Interviewer: The target is a Bacillus protein containing a sporulation initiation phosphotransferase B C-terminal domain: MNNDWTLLEVLKYVRHDWMNRIQLIKGNLDLGHTENAKRVIDEIILNSRQETRLTNLNLPCLAEWIMTYNWRSRQLTLEYEILDDYRNVSLNDQLITKWMCTLCQEIEKRVDPRGENHLFLSIQERGKAHCFFFDLSGIIKDSHELERWIEQSVKSLFETEVEFIESTDENLQFQVCFSPMER

The starting minibinder has 67 residues: GHKQSYRKFVEDLPGGYRLYYRPQYSRQNRILKYKMYLIDPEGRISVLAEDPDYDEALRRALEKAAQ

Folding the sequences together gives this model.
């Protein structure tokens, strides 16, 4: 589901995000909460650096999908962190993006929509492998079926294994390390 | 370059470990809690602590990291 946005929709969401950030800064300043305003500014700066790191991976489908996911999601919030400055990551962009999209759909089927459901994605290199760490928190119905789907889909599409770190009805943490594509 | 700006990384620890945090936001863009992550020298990540209060989350994470 990468790029079903019109240009006008993109501009509208970008403007609304920008205005929300500015209004939060102004609101804290109007209340005399200067340190809170500084924290909001620092977070904007950190997020801008993270967007640069994300686009530097040279995975444009994935980057677009990540940056726009929260614009329409209702049950699940996506956050991310690229742990270092990586360039030209050798992964199949469309395949990883499709899998990420399907993963979030499978999560959305299995979380309580009344909960605060959050998926955190961290990307790092470990040697030549590209490791995606996932931290899902919220209210997870049937976490074992979600684990099974994750395990089967990763093995089928990428011929690798999933490392599950924590698995409860409230927290699911796992990591997948992808081998670089041959050039 | 890394110095004094507010960051998601808290510090590098002895033995090649790294500690970092992230806020978890509600749908109304309010911070619900802070999660403290440990990254080991091989790059494996685990959650050490979480708390609505940053200083408490950090305190608990540092306690667990010392174990």
């Amino acid at each position: 589901m990468n790029n079903d946005w019109t240009l006008l929709e993109v501009l509208k969401y970008v403007r609304h995000d920008w205005m929300n950030r500015i209004q939060l800064i102004k609101g804290n300043l109007d209340l005399g909460h200067t340190e809170n305003a500084k924290r909001v500014i620092d977070e904007i700066i950190l997020n801008s650096r993270q967007e640069t790191r994300l686009t530097n991976l040279n995975l444009p489908c994935l980057a677009e999908w990540i940056m726009t996911y929260n614009w329409r999601s209702r049950q699940l919030t996506l956050e991310y962190e690229i742990l270092d400055d990586y360039r030209n990551v050798s992964l199949n962009d469309q395949l990883i993006t499709k899998w990420m999209c399907t993963l979030c759909q499978e999560i959305e089927k299995r979380v309580d929509p009344r909960g605060e459901n959050h998926l955190f994605l961290s990307i790092q290199e470990r040697g030549k492998a590209h490791c995606f760490f996932f931290d899902l928190s919220g209210i997870i119905k049937d976490s074992h079926e979600l684990e099974r789907w994750i395990e089967q889909s990763v093995k089928s599409l990428f011929e690798t294994e999933v490392e599950f770190i924590e698995s409860t009805d409230e927290n699911l943490q796992f990591q997948v390390c992808f081998s670089p594509m041959e050039r | 370059g890394h110095k004094q700006s507010y960051r998601k990384f808290v510090e590098d620890l002895p033995g090649g470990y790294r500690l970092y945090y992230r806020p978890q936001y509600s749908r109304q863009n309010r911070i619900l809690k802070y999660k403290m992550y440990l990254i080991d020298p091989e790059g494996r990540i685990s959650v050490l602590a979480e708390d609505p209060d940053y200083d408490e989350a950090l305190r608990r994470a540092l306690e667990k990291a010392a174990q």

Where do they meet?

Designer: The binder's strands lie against a target sheet that mixes hydrophobic F120 and F133 with acidic E79, D135 and E163. All structures here are computed, as is every verdict on whether a change helps or hurts binding.

Interviewer: What does K8M do, in the binder's first strand?

Designer: Predicted binding is unchanged. Lysine has no stable partner, and methionine rests against the target's E81 without evident benefit.

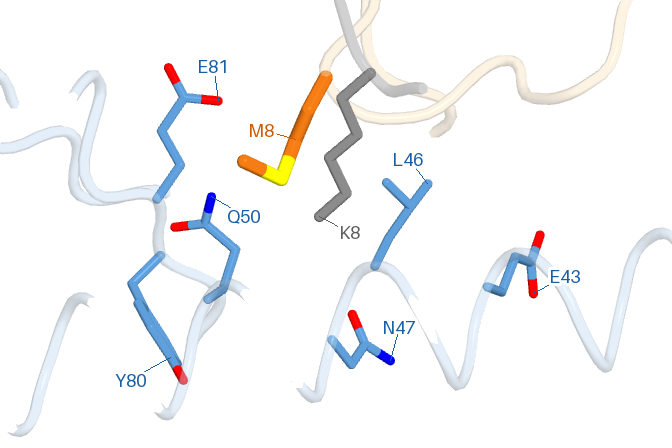
K8M near target E81, with the old side chain gray, the new one orange and target residues blue. In every panel, a dashed line is a polar contact in that particular model; the discussion ignores those that don't recur across predictions.

Interviewer: And K8N?

Designer: It scores level with the baseline. Asparagine only grazes the target's E81, so this position seems to matter little. K8 stays.

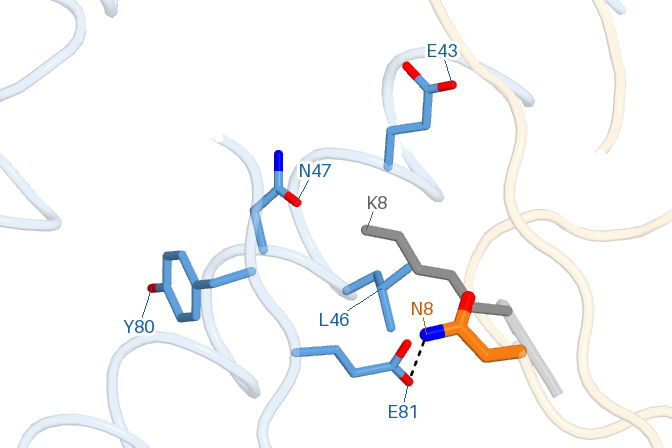
K8N near target Y80 and E81.

Interviewer: What about Q24G+K35L, in the second and third strands?

Designer: Predicted binding is greatly reduced. Originally, Q24 lies against the target's H118 and hydrogen-bonds to S137, while K35 forms a salt bridge with D135. The variant has no reliable pose, and either change could be responsible.

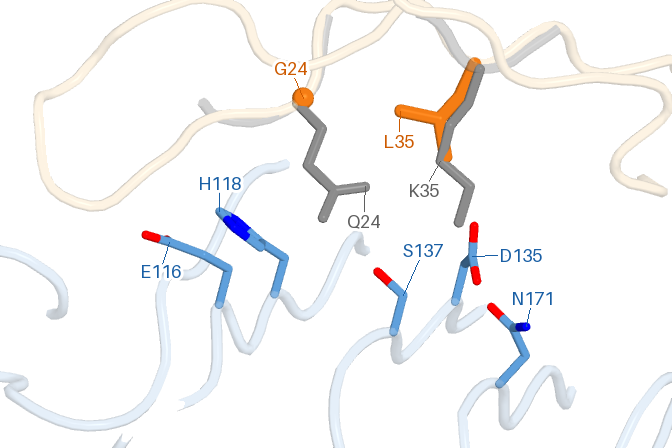
Q24G+K35L laid onto the earlier pose, near target H118, D135 and S137.

Interviewer: And Q24L+I39F, in those same strands?

Designer: Predicted binding holds steady. Leucine only brushes the target's H118 and S137, while phenylalanine makes fuller contact with L83 than isoleucine does. The pose shifts, and gains may offset losses. Neither change is kept.

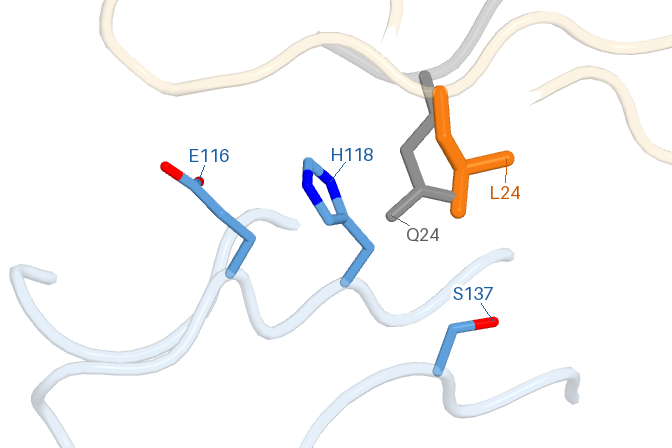
Q24L near target H118 and S137.

Interviewer: What does E42Q do, in a loop?

Designer: It scores about the same as the baseline. Both residues hydrogen-bond to the target's R126 through the binder's backbone, which may explain why the charge is dispensable. E42 stays.

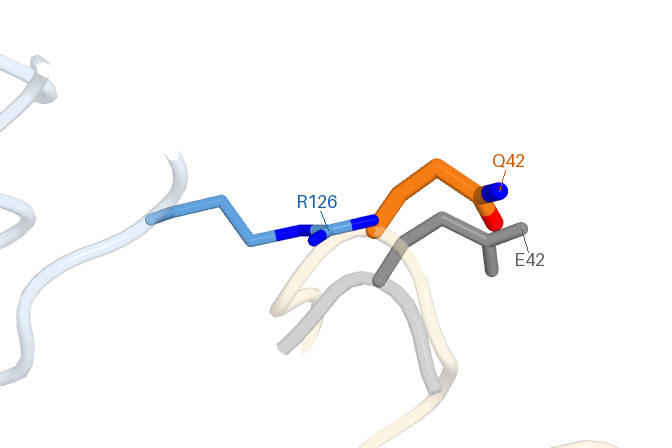
E42Q beside target R126.

Interviewer: How about Q24L+E50Q, reaching into the fourth strand?

Designer: The pair is predicted to boost binding greatly and becomes the baseline. Leucine sits against the target's H118, and the binder's Q50 hydrogen-bonds to target N171, where glutamate had no lasting contact. The pose shifts, bringing binder H2 onto target T77 and E79. Shedding a negative charge may suit this acidic surface, but neither change is tested alone.

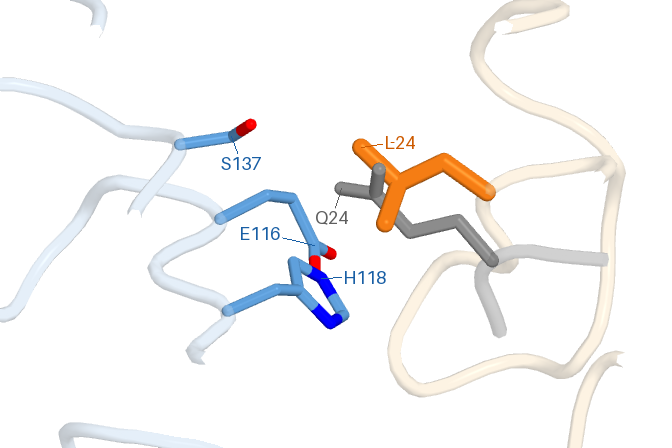
Q24L with target E116, H118 and S137.

Interviewer: What follows from R44D+V47H, both in the fourth strand?

Designer: It scores far below the baseline. Position 44 trades a salt bridge with the target's E163 for one with R126. Histidine keeps valine's contact with target Q173 and adds hydrogen bonds to it and E166. The new polar contacts evidently don't compensate, though this round cannot apportion blame.

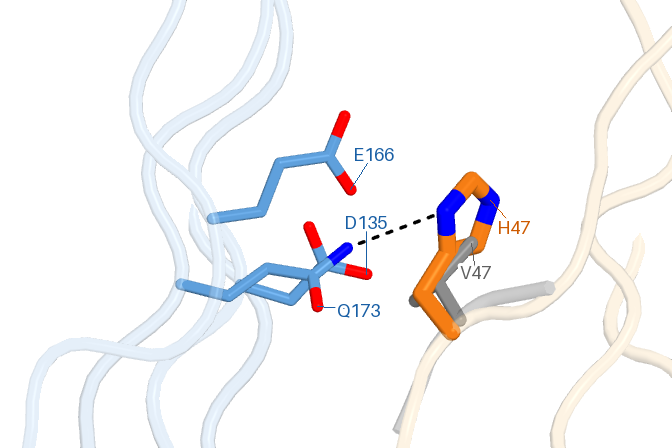
V47H near target E166 and Q173.

Interviewer: And Y37F, in the third strand?

Designer: Predicted binding is reduced. Tyrosine lies against the target's F120 and F133 and hydrogen-bonds to D135. Phenylalanine holds none of these contacts steadily, suggesting that the hydroxyl anchors the ring.

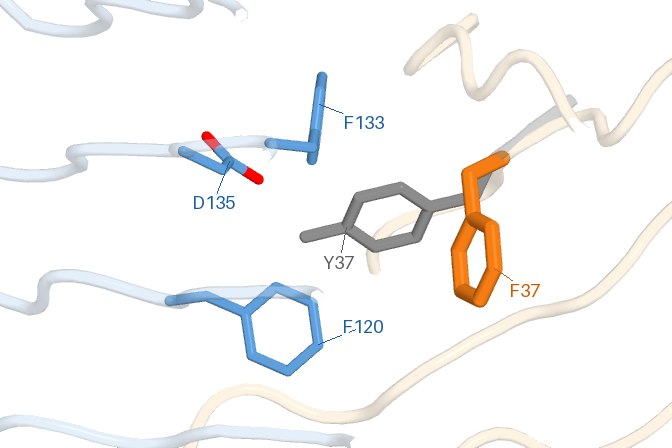
Y37F near target F120, F133 and D135.

Interviewer: What about R22V, in the second strand?

Designer: It is predicted to diminish binding sharply. Arginine bridges to the target's E79 and lies along F120. Short, uncharged valine hardly reaches F120, and binder H2 and K3 lose contacts too. Both length and charge probably matter here.

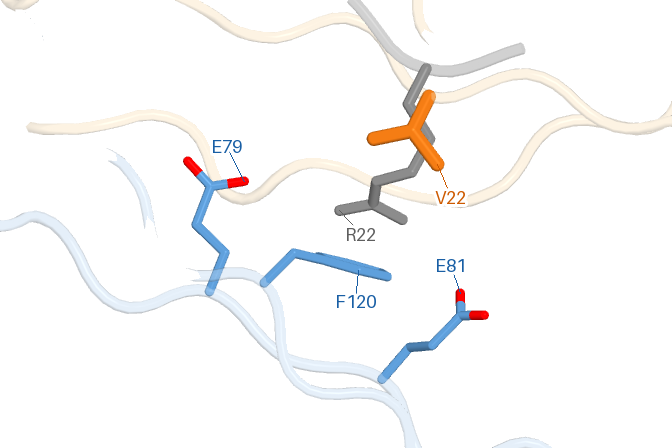
R22V near target E79 and F120.

Interviewer: And Y25E, further along that strand?

Designer: That scores below the baseline. The backbone hydrogen bond to the target's H118 survives, so the local contact doesn't explain it. Binder H2 does lose its hold on target T77 and E79, suggesting an indirect effect.

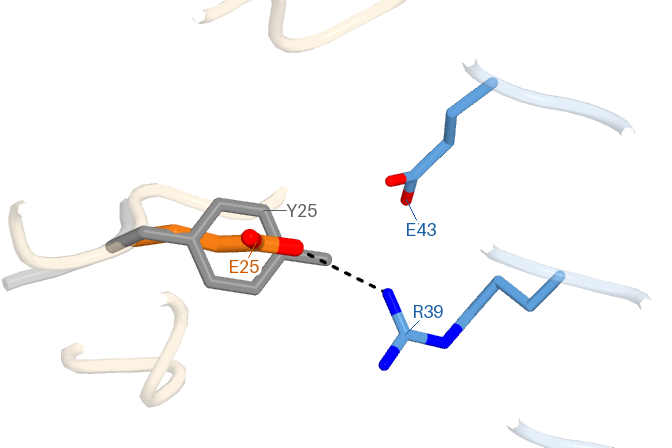
Y25E with target R39 and E43.

Interviewer: What does R44D do alone?

Designer: Predicted binding is reduced, though less than with V47H alongside. Again the salt bridge moves from the target's E163 to R126, apparently a poor exchange. The comparison suggests that histidine at 47 adds its own cost.

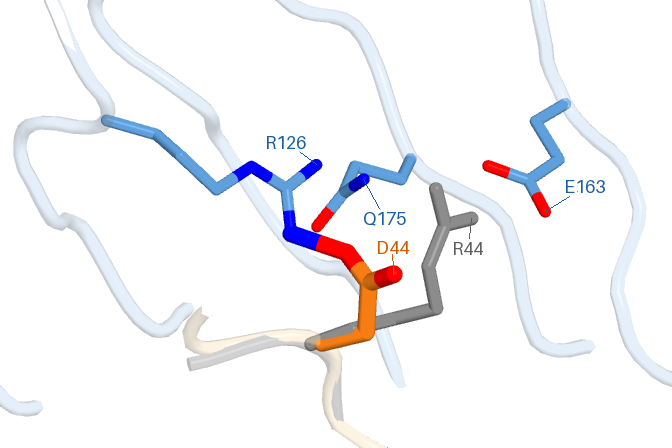
R44D near target R126 and E163.

Interviewer: How does S26L+V47Y fare, in a loop and the fourth strand?

Designer: It scores far below the baseline. Leucine presses against the target's E116, which serine only skims, and tyrosine extends valine's Q173 contact to E166. However, binder R27 loses hydrogen bonds to the backbone of target P113 and G115. Either bulkier residue might disturb the fit.

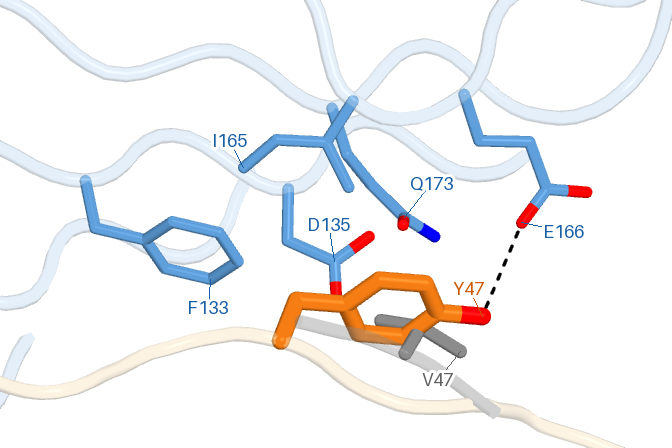
V47Y near target E166 and Q173.

Interviewer: What about R7M, in the N-terminal loop?

Designer: Predicted binding is improved, making this the new baseline. Arginine forms a salt bridge with the target's E81 and touches L83. Methionine keeps L83, reaches F120 and hydrogen-bonds to E81 through its backbone. A flexible, nonpolar chain seems to suit this hydrophobic patch better than a charged one.

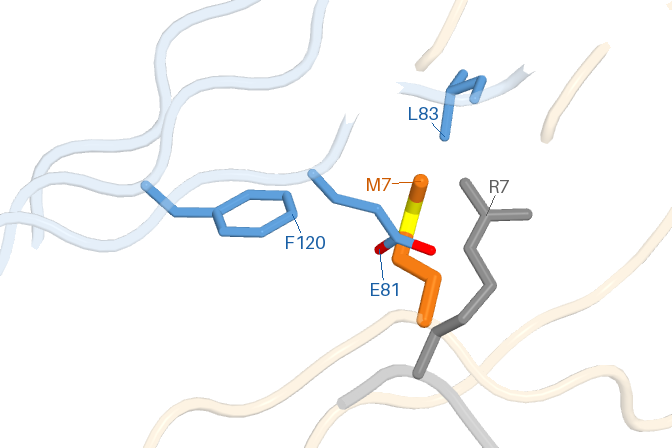
R7M with target E81, L83 and F120.

Interviewer: And R44K+I45W, in the fourth strand?

Designer: Together they are predicted to diminish binding. Lysine preserves the salt bridge to the target's E163. Tryptophan spreads beyond isoleucine's partner, F133, onto L83, F120 and S122, while binder M7 loses L83. Crowding is plausible, but the lysine may contribute too.

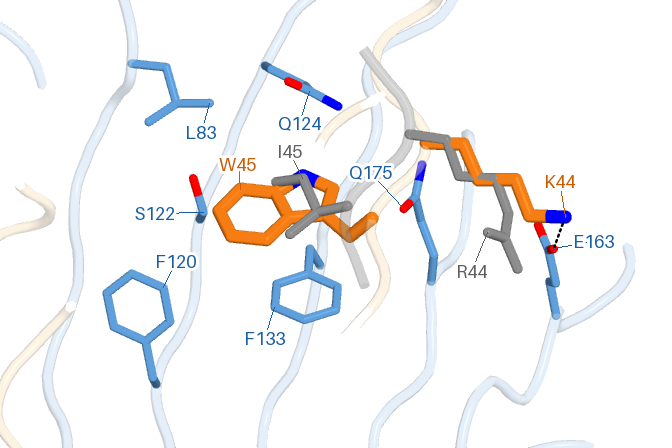
R44K+I45W near target L83, F120, F133 and E163.

Interviewer: What happens with K3R+R27K, both in loops?

Designer: Predicted binding is unchanged. Position 3 retains its salt bridge with the target's E43. Lysine at 27 gives up arginine's hydrogen bonds to the backbone of target R74, Q75 and G115, but keeps its own backbone bond to E116 and leans against that residue. Both positive charges survive, which may suffice. The baseline stands.

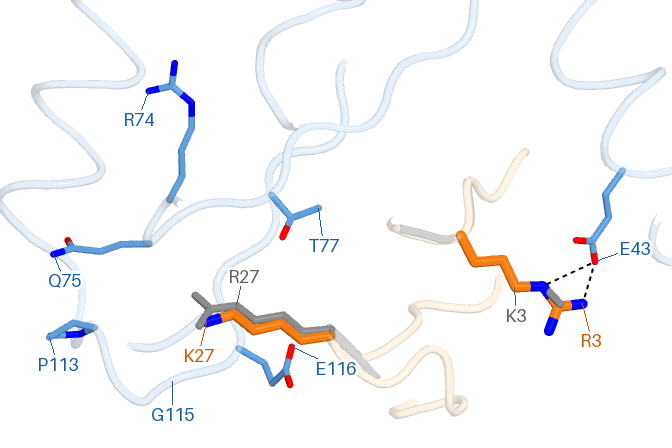
K3R+R27K near target E43, R74, G115 and E116.

Interviewer: And M7T+Q50R, in the N-terminal loop and fourth strand?

Designer: Predicted binding is greatly reduced. Threonine hydrogen-bonds to the target's E81 but loses methionine's contacts with L83 and F120. Arginine keeps glutamine's bond to target N171 and adds a salt bridge with E166. Vacating the hydrophobic patch is a likely cost, though the two changes aren't separated.

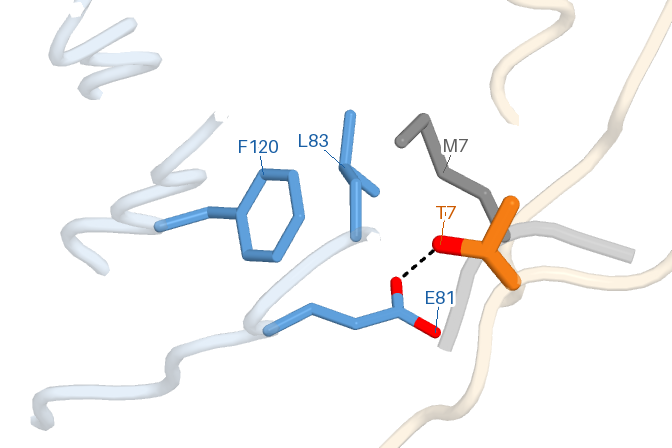
M7T with target E81, L83 and F120.

Interviewer: What about R22Y+R27T, in the second strand and the following loop?

Designer: It scores below the baseline. Tyrosine keeps the target's F120, but replaces salt bridges to E79 and D135 with a hydrogen bond to E79. Threonine bonds to target E116 while losing arginine's links to R74, Q75 and G115. Removing positive charges from this acidic interface probably hurts, though their separate shares are unknown.

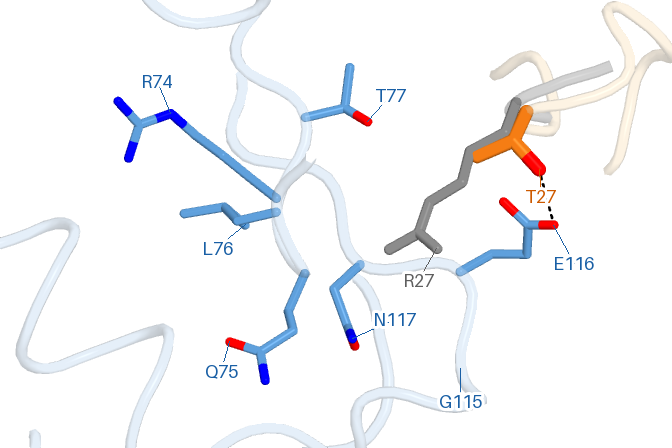
R27T near target R74, Q75, G115 and E116.

Interviewer: Which design comes out best?

Designer: The one carrying R7M+Q24L+E50Q, which scores far above the start for predicted binding and has a confidently modelled interface: GHKQSYMKFVEDLPGGYRLYYRPLYSRQNRILKYKMYLIDPEGRISVLAQDPDYDEALRRALEKAAQ

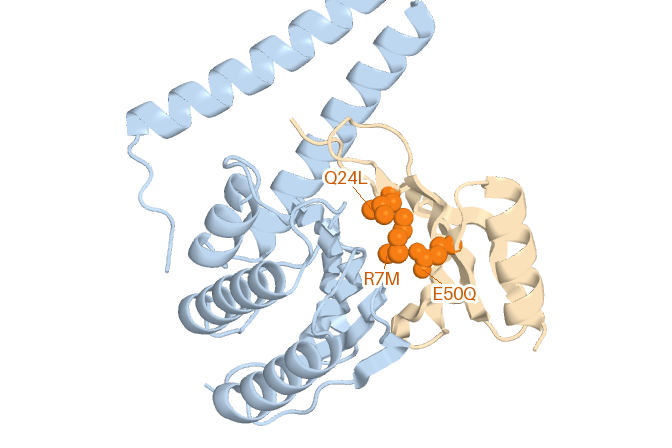
The final complex, with the target pale blue, the binder pale orange and side chains that differ from the start as orange spheres.

Interviewer: So what does this target want from a binder?

Designer: The predictions favor positive charges facing its acidic residues, with closely fitted hydrophobic contacts between them. Binder R22 pairs with target E79 and D135, and R44 with E163. K35 also pairs with D135, though it is never changed alone. Binder Y37 appears to need its hydroxyl for target D135, and M7 suits the patch at L83 and F120. Binder L24 against target H118 and Q50 against N171 are favored as a pair.

Binder positions 8 and 42 tolerate the changes tried, as do 3 and 27 when both stay positive. The predictions argue against acids at 25 or 44, valine at 22 and phenylalanine at 37. Large rings at 45 or 47 also look unpromising, although they appear only in paired changes. Extra contacts often accompany lower predicted binding here, so a new one is best judged alongside whatever it displaces.